The binder covered an exposed strand edge on a bacterial acyl-CoA thioesterase, together with the adjoining face of the sheet. Such a surface offers backbone groups for another strand to pair with, flanked here by both hydrophobic and polar side chains. All structures and outcomes described here were computed from predictions of the interface, and none was measured.

Target sequence: METTLDIIVRSTEIDVNGHVNNAKYLEYLEWGREEWYEACSLSYETFGALGIQTVTVNININYRKECKQGEHLSVSCRPAKMGRSSYVLQQEIRNGQGELCADALVTSVTMDSTTRTSREAPEELRKFFTSKDE

Starting minibinder, 75 residues: SDEEVLEKFIAEGKKIAKSLKKEGQPMFIIAIYPDEDAEYANVEIVDANGNVLLSGLIAESYIDELNERVHEVYD

Structure prediction before any mutation:
């Protein structure tokens, strides 16, 4: 399953050099992942019922092109890789001209909520990934 | 060589990843490309507070491998 979230860059997120703040890109990516989880019916409550907490442990992000105030951005999110307890979501941010502004690989781990140790990812999550994505 | 630079970065990156994992803190790997044709990116390992813990110039073709190998700390 792949999702896309549309957003508009607001003037309050521009630094003194006219650039979108790097932290803002991370926020856009986070919103894109929230859209993906919602589309997959993987709410906080669903994970809670399974005794699971997901933790984002690594973000590899490439800043390729600056985004400007007023641009319409699209934030995509799709499953990329599933391990035993870790999974990777691939995300892209494109502007209204279809240009790739940023892309990221976001690694998360399924954790047992009580022991706070990693555990095997549940089928409710795993079913959205394919072995071909390895 | 580019591979030697990669191996040194990964070795140190894994030490950092293990330390952050022990403390329950996330790790960020940030690659900044000077232009869309860049063969190298400035890669930084950054903690949740924005401190740059490691920096290196890594060939673009190695970025996926770097992420996978440091990621092994989490399995």
């Amino acid at each position: 399953m792949e999702t896309t979230l549309d957003i508009i860059v607001r003037s309050t997120e521009i630094d003194v050099n006219g650039h979108v703040n790097n932290a803002k890109y991370l926020e856009y990516l986070e919103w894109g992942r929230e859209e993906w989880y919602e589309a997959c019916s993987l709410s906080y409550e669903t994970f809670g019922a399974l005794g699971i907490q997901t933790v984002t442990v690594n973000i590899n992000i490439n800043y390729r092109k600056e985004c400007k105030q007023g641009e319409h951005l699209s934030v995509s999110c799709r499953p990329a890789k599933m391990g035993r307890s870790s999974y990777v979501l691939q995300q892209e941010i494109r502007n209204g001209q279809g240009e790739l502004c940023a892309d990221a690989l976001v690694t998360s781990v399924t954790m047992d909520s009580t022991t706070r140790t990693s555990r095997e990812a549940p089928e409710e999550l795993r079913k959205f990934f394919t072995s071909k994505d390895e | 060589s580019d591979e030697e630079v990669l191996e040194k970065f990964i070795a140190e990156g894994k030490k950092i990843a293990k330390s952050l994992k022990k403390e329950g803190q996330p790790m960020f790997i940030i690659a900044i490309y000077p232009d869309e044709d860049a063969e190298y990116a400035n890669v930084e390992i950054v903690d949740a507070n924005g401190n740059v813990l490691l920096s290196g110039l890594i060939a673009e073709s190695y970025i996926d491998e770097l992420n996978e190998r440091v990621h092994e700390v989490y399995d």

In the starting model, the binder's first strand extended the target's sheet: binder M27, I29 and A31 made backbone hydrogen bonds along target V57, I59, I61 and Y63. Between them, binder F28 lay against target I59, and binder I30 against target I61 and Y63. Further along, binder Y33 rested on target N62, and binder E36 formed a salt bridge with target K65. The binder's second helix set N67, H71 and Y74 against target N60, T107 and V57, respectively. Each mutant was made from, and compared with, the best design up to that point, the working design.

Carrying F28R, the binder was predicted to attach to the target less firmly. The phenylalanine had packed against target I59, whereas the arginine mutant could not be placed with confidence. A flexible, charged side chain was probably a poor partner for that hydrophobic spot, and F28 stayed.

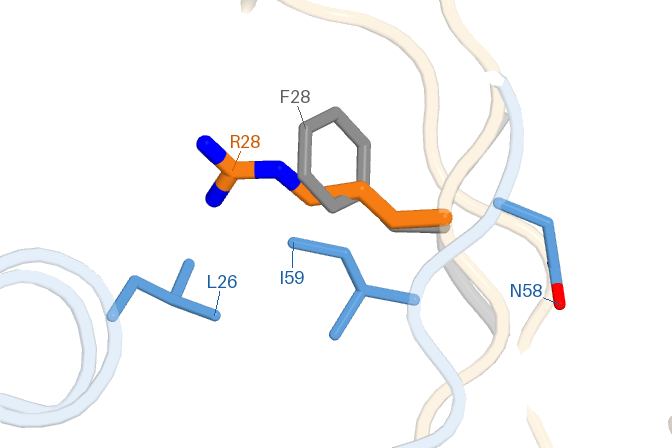
F28R laid onto the earlier pose, with the old side chain in gray, the new one in orange, and target L26, N58 and I59 in blue. The close-ups each come from a single predicted structure, whose polar contacts are dashed; the discussion ignores those that don't recur across predictions.

Relative to the working design, E68R+D75L seemed to leave predicted complex formation unaffected. Binder E68, in the second helix, had made no lasting contact, and binder D75 only grazed target S86. The mutant's pose was uncertain, so the new side chains could not be assigned any partners. Neither substitution was kept.

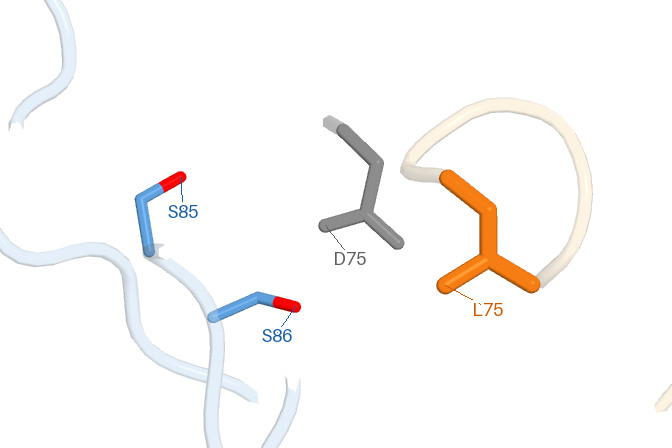
D75L at the binder's C terminus, with target S85 and S86.

The Q25I mutant's predicted affinity probably stayed level with that of the working design. In the loop before the binder's first strand, neither glutamine nor isoleucine engaged the target consistently. Binder F28 did gain a contact with target L26, but with no evident benefit, and Q25 remained.

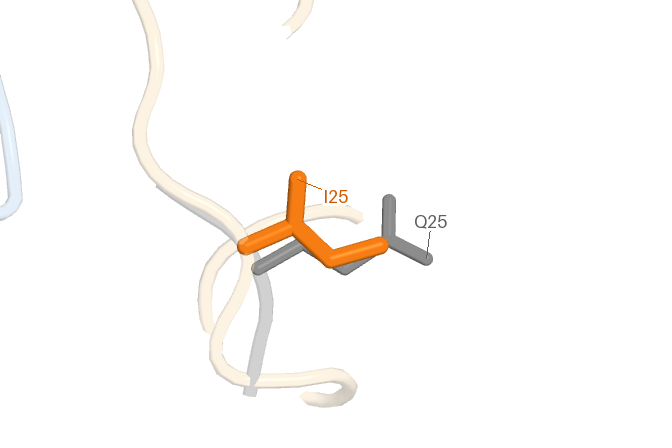
Q25I in a binder loop, with no target residue near enough to draw.

The computed affinity conferred by Y33K trailed that of the working design. The tyrosine had rested against target N62, and with lysine no reliable binding mode emerged. A flat ring presumably covered the asparagine better than a slender, charged chain could, so Y33 was retained.

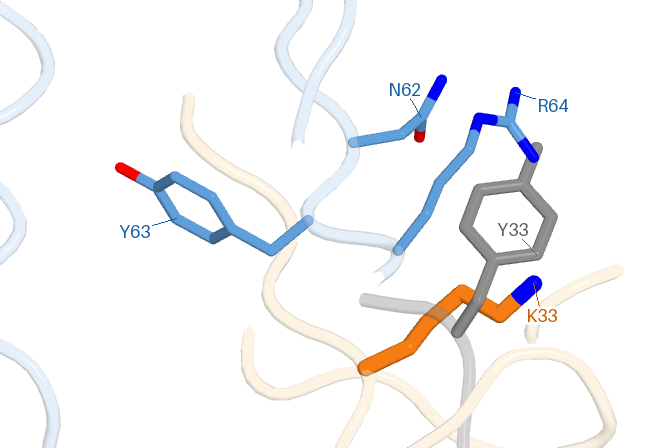
Y33K beside target N62, Y63 and R64.

Carrying F28N, the design was predicted to be a weaker binder. A short amide replaced the ring that had met target I59, and the geometry of the complex became doubtful. Asparagine is neutral, so a loss at this position did not require a charge; giving up nonpolar surface may have been enough.

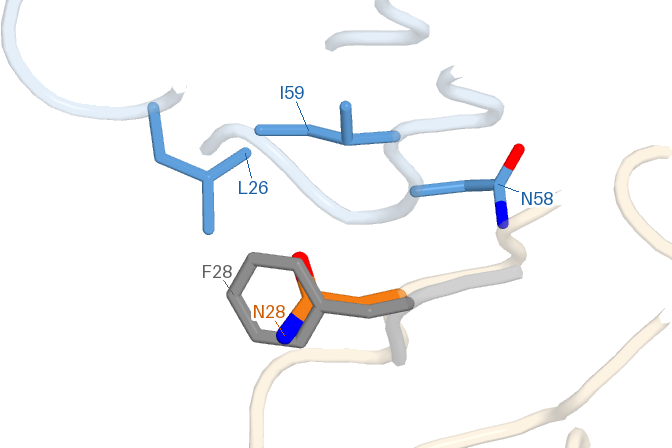
F28N superposed on the earlier pose, near target L26, N58 and I59.

In mutant F28M, modelled target binding was diminished. Methionine is hydrophobic and might in principle have taken over the contact with target I59, yet the mutant found no convincing placement. This suggested that the shape and rigidity of the ring mattered as well as its greasiness.

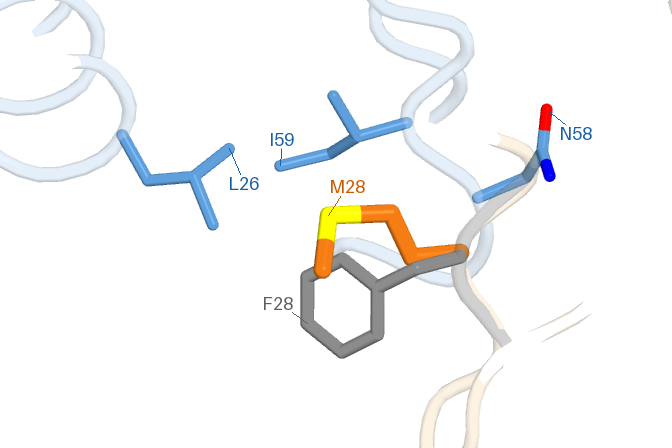
F28M superposed on the earlier pose, with target L26, N58 and I59.

With N67L, the binder was expected to hold the target less firmly. From the second helix, binder N67 had leaned on target N60, while the leucine mutant's position was unresolved. Leucine is of roughly similar size but cannot hydrogen bond through its side chain, and likely made a poorer neighbour for an amide. N67 stayed.

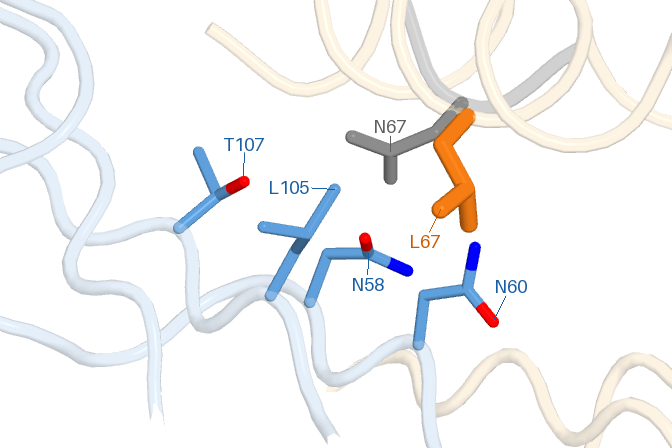
N67L laid onto the earlier pose, among target N58, N60, L105 and T107.

Relative to the working design, I30Q seemed to favor complex formation in the prediction. The isoleucine, on the pairing strand, had touched target I61 and Y63. Glutamine kept only the Y63 contact, while binder P26 settled against target V57. An amide on a longer arm may suit the partly polar tyrosine, though the contacts did not clearly explain the gain. I30Q entered the working design.

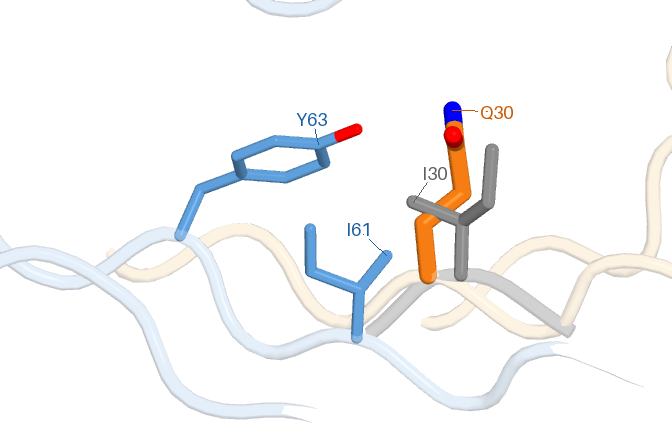
I30Q next to target I61 and Y63.

The F28Y mutant's computed affinity probably sank below that of the new working design. Tyrosine preserved the ring that had lain on target I59 and added only a hydroxyl, yet the complex could no longer be modelled reliably. The site perhaps had no room, or no hydrogen-bonding partner, for a polar tip.

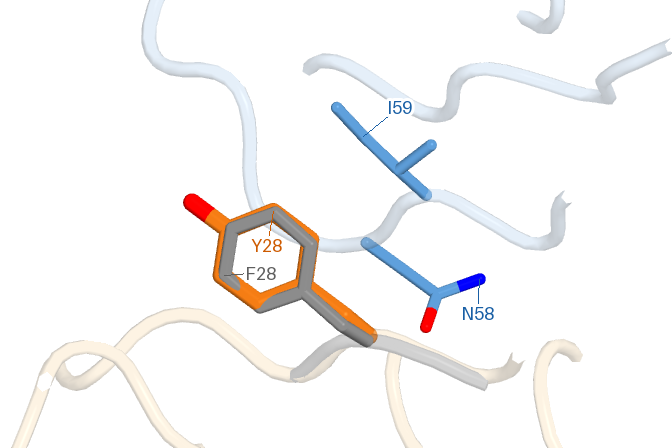
F28Y overlaid on the earlier pose, beside target N58 and I59.

The predicted affinity with F28K trailed far behind that of the working design. In place of phenylalanine's packing on target I59 there was no trustworthy arrangement to inspect. Bringing a charged amine against hydrocarbon is costly, and the result fitted the inference from the other replacements that this site preferred a plain, nonpolar ring.

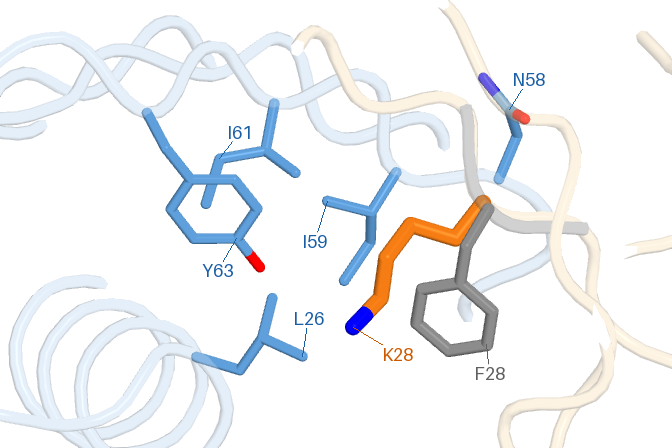
F28K overlaid on the earlier pose, with target L26, N58, I59, I61 and Y63.

Carrying M27R, the design was probably a weaker binder, by prediction. Binder M27 had begun the strand pairing, with backbone hydrogen bonds to target V57 and I59, and the mutant could not be docked with any certainty. Arginine has the same backbone groups, so those bonds alone did not explain the loss. Methionine was kept.

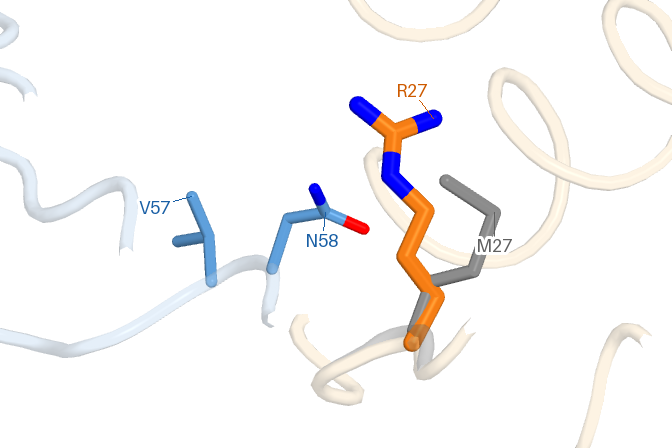
M27R laid onto the earlier pose, next to target V57 and N58.

In mutant Q30M+A31D, predicted target binding was greatly diminished. Binder Q30 had contacted target Y63, and binder A31 had paired its backbone with target I61 and Y63 while touching N62. The double mutant had no well-defined pose. A carboxylate so close to the paired strands could have been disruptive, but the two substitutions could not be judged separately, and both were dropped.

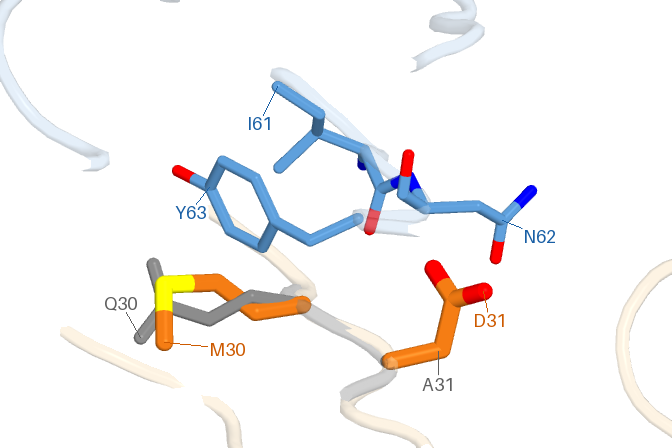
Q30M+A31D superposed on the earlier pose, with target I61, N62 and Y63.

Carrying A31Y, the binder was predicted to attach far less firmly. Alanine's methyl group had fitted beside target N62, leaving the backbones close enough to bond. With tyrosine the binding mode was uncertain, plausibly because a large ring crowded that junction.

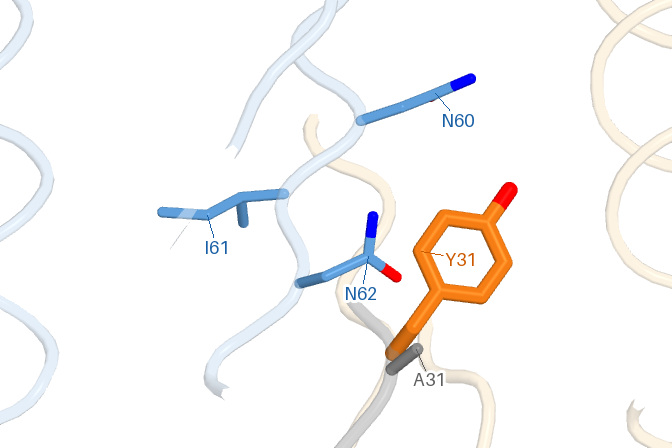
A31Y against target N60, I61 and N62.

Relative to the working design, A31L seemed to strongly disfavor the modelled complex. The backbone bonds to target I61 and Y63 could no longer be established, as the binder had no dependable placement. Leucine is nonpolar like alanine, which pointed to size as the problem shared by all the replacements here. A31 remained.

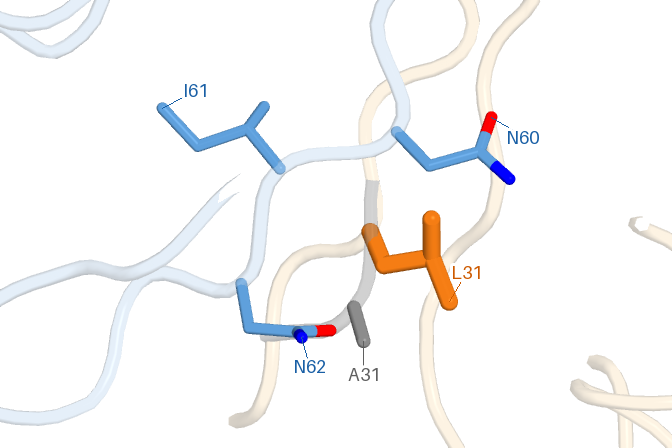
A31L alongside target N60, I61 and N62.

The G13A mutant's predicted affinity probably rose above that of the working design. This position lay in the binder's first helix and had no persistent target contact with either residue. Alanine favors a helix more than glycine does, so it may have steadied the fold behind the binding strand. G13A was carried forward.

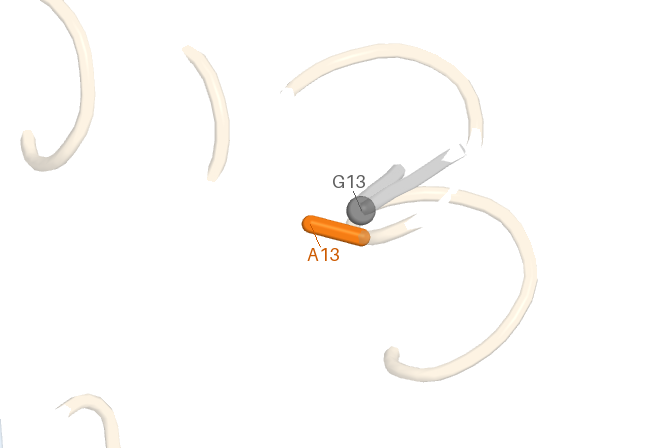
G13A in the binder's first helix, with no target residue within drawing range.

The computed affinity conferred by H71Y exceeded that of the working design. The histidine, on the second helix, had packed against target V88 and T107 and hydrogen bonded to T107. Tyrosine kept that packing, extended it to target K81 and S86, and bonded to S86 instead. Its longer reach apparently suited a patch with a nonpolar floor and a polar rim. Binder Y33 also gained a hydrogen bond to target N62, and H71Y was adopted.

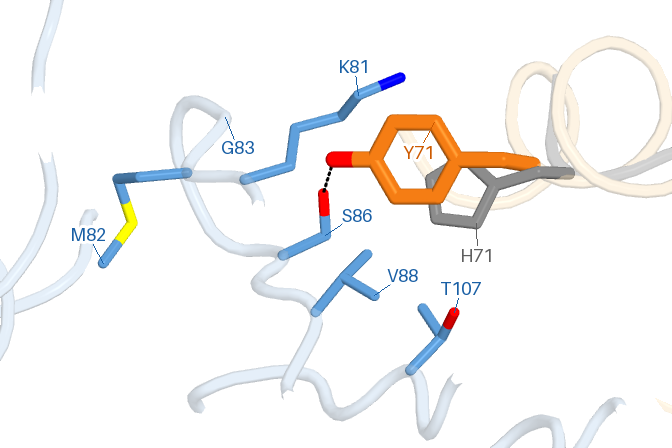
H71Y among target K81, M82, G83, S86, V88 and T107.

Carrying K8A, the design was predicted to be a much weaker binder. Binder K8, in the first helix, had no regular partner on the target, yet the alanine mutant could not be positioned reliably. The contacts offered no explanation, although a role in the binder's own fold or charge balance was possible. K8 was retained.

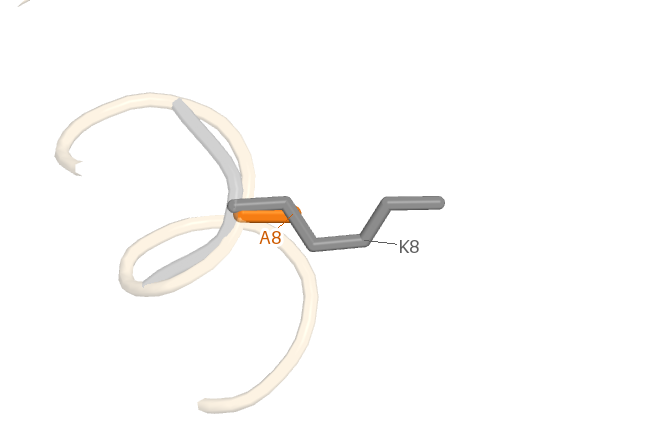
K8A laid onto the earlier pose, with no target residue close enough to show.

In mutant Y62D, modelled target binding was enhanced. Neither tyrosine nor aspartate at this position in the binder's second helix made a stable target contact, so the effect was presumably indirect. Aspartate might have suited the local helix surface or shifted the binder's charge helpfully. Y62D joined the working design.

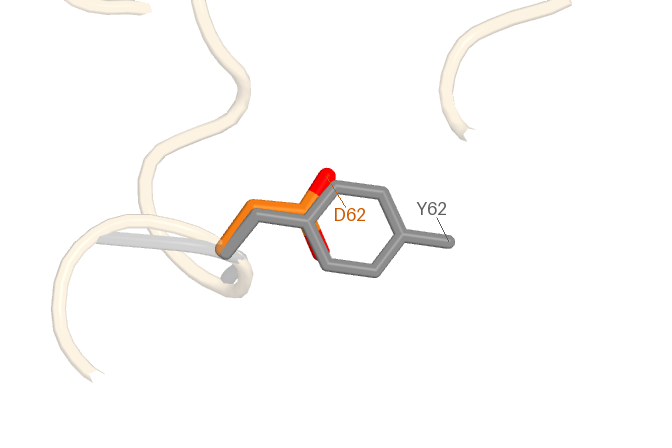
Y62D in the binder's second helix, with no target residue near enough to appear.

Carrying I10V+V46T, the binder was expected to attach more firmly. Binder position 10, in the first helix, became smaller, and position 46, in the second strand, became more polar. Neither engaged the target steadily before or after, but binder F28 gained packing against target L26. A small internal adjustment may have repositioned the ring, though neither substitution could be credited alone. Both were kept.

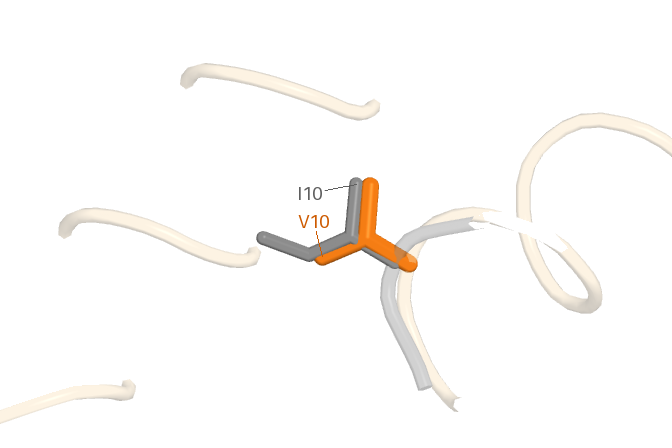
I10V in the binder's first helix, with no target residue close enough to draw.

The best design overall thus carried I10V+G13A+I30Q+V46T+Y62D+H71Y. It was predicted to bind far better than the starting design, and its interface was modelled with confidence.

Final sequence: SDEEVLEKFVAEAKKIAKSLKKEGQPMFIQAIYPDEDAEYANVEITDANGNVLLSGLIAESDIDELNERVYEVYD

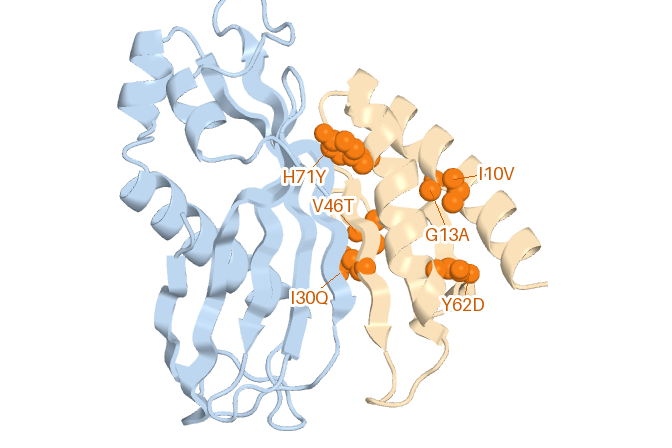
The whole final complex, with the target in pale blue, the binder in pale orange, and side chains that differ from the start as orange spheres.

What the predictions favored on this target was, first, a binder strand paired along target V57 to Y63, in the final model through the backbones of binder M27, I29, A31 and Y33. On that strand they preferred methionine over arginine at 27, phenylalanine at 28 against target L26 and I59, and a small alanine at 31. Glutamine suited binder position 30, where it ultimately touched target I61 and hydrogen bonded to Y63. Tyrosine suited binder position 33, against target N62 and R64, while binder E36, never varied, kept its salt bridge to target K65.

On the binder's second helix, the predictions favored an amide at 67 to meet target N60, and a tyrosine at 71 to lie across target V88 and T107 and reach S86. Positions away from the interface mattered too: binder A13, D62 and the V10 and T46 pair were favored, as was keeping K8. The changes to avoid were charged, polar or flexible replacements for binder F28, bulk at 31, lysine at 33 and leucine at 67.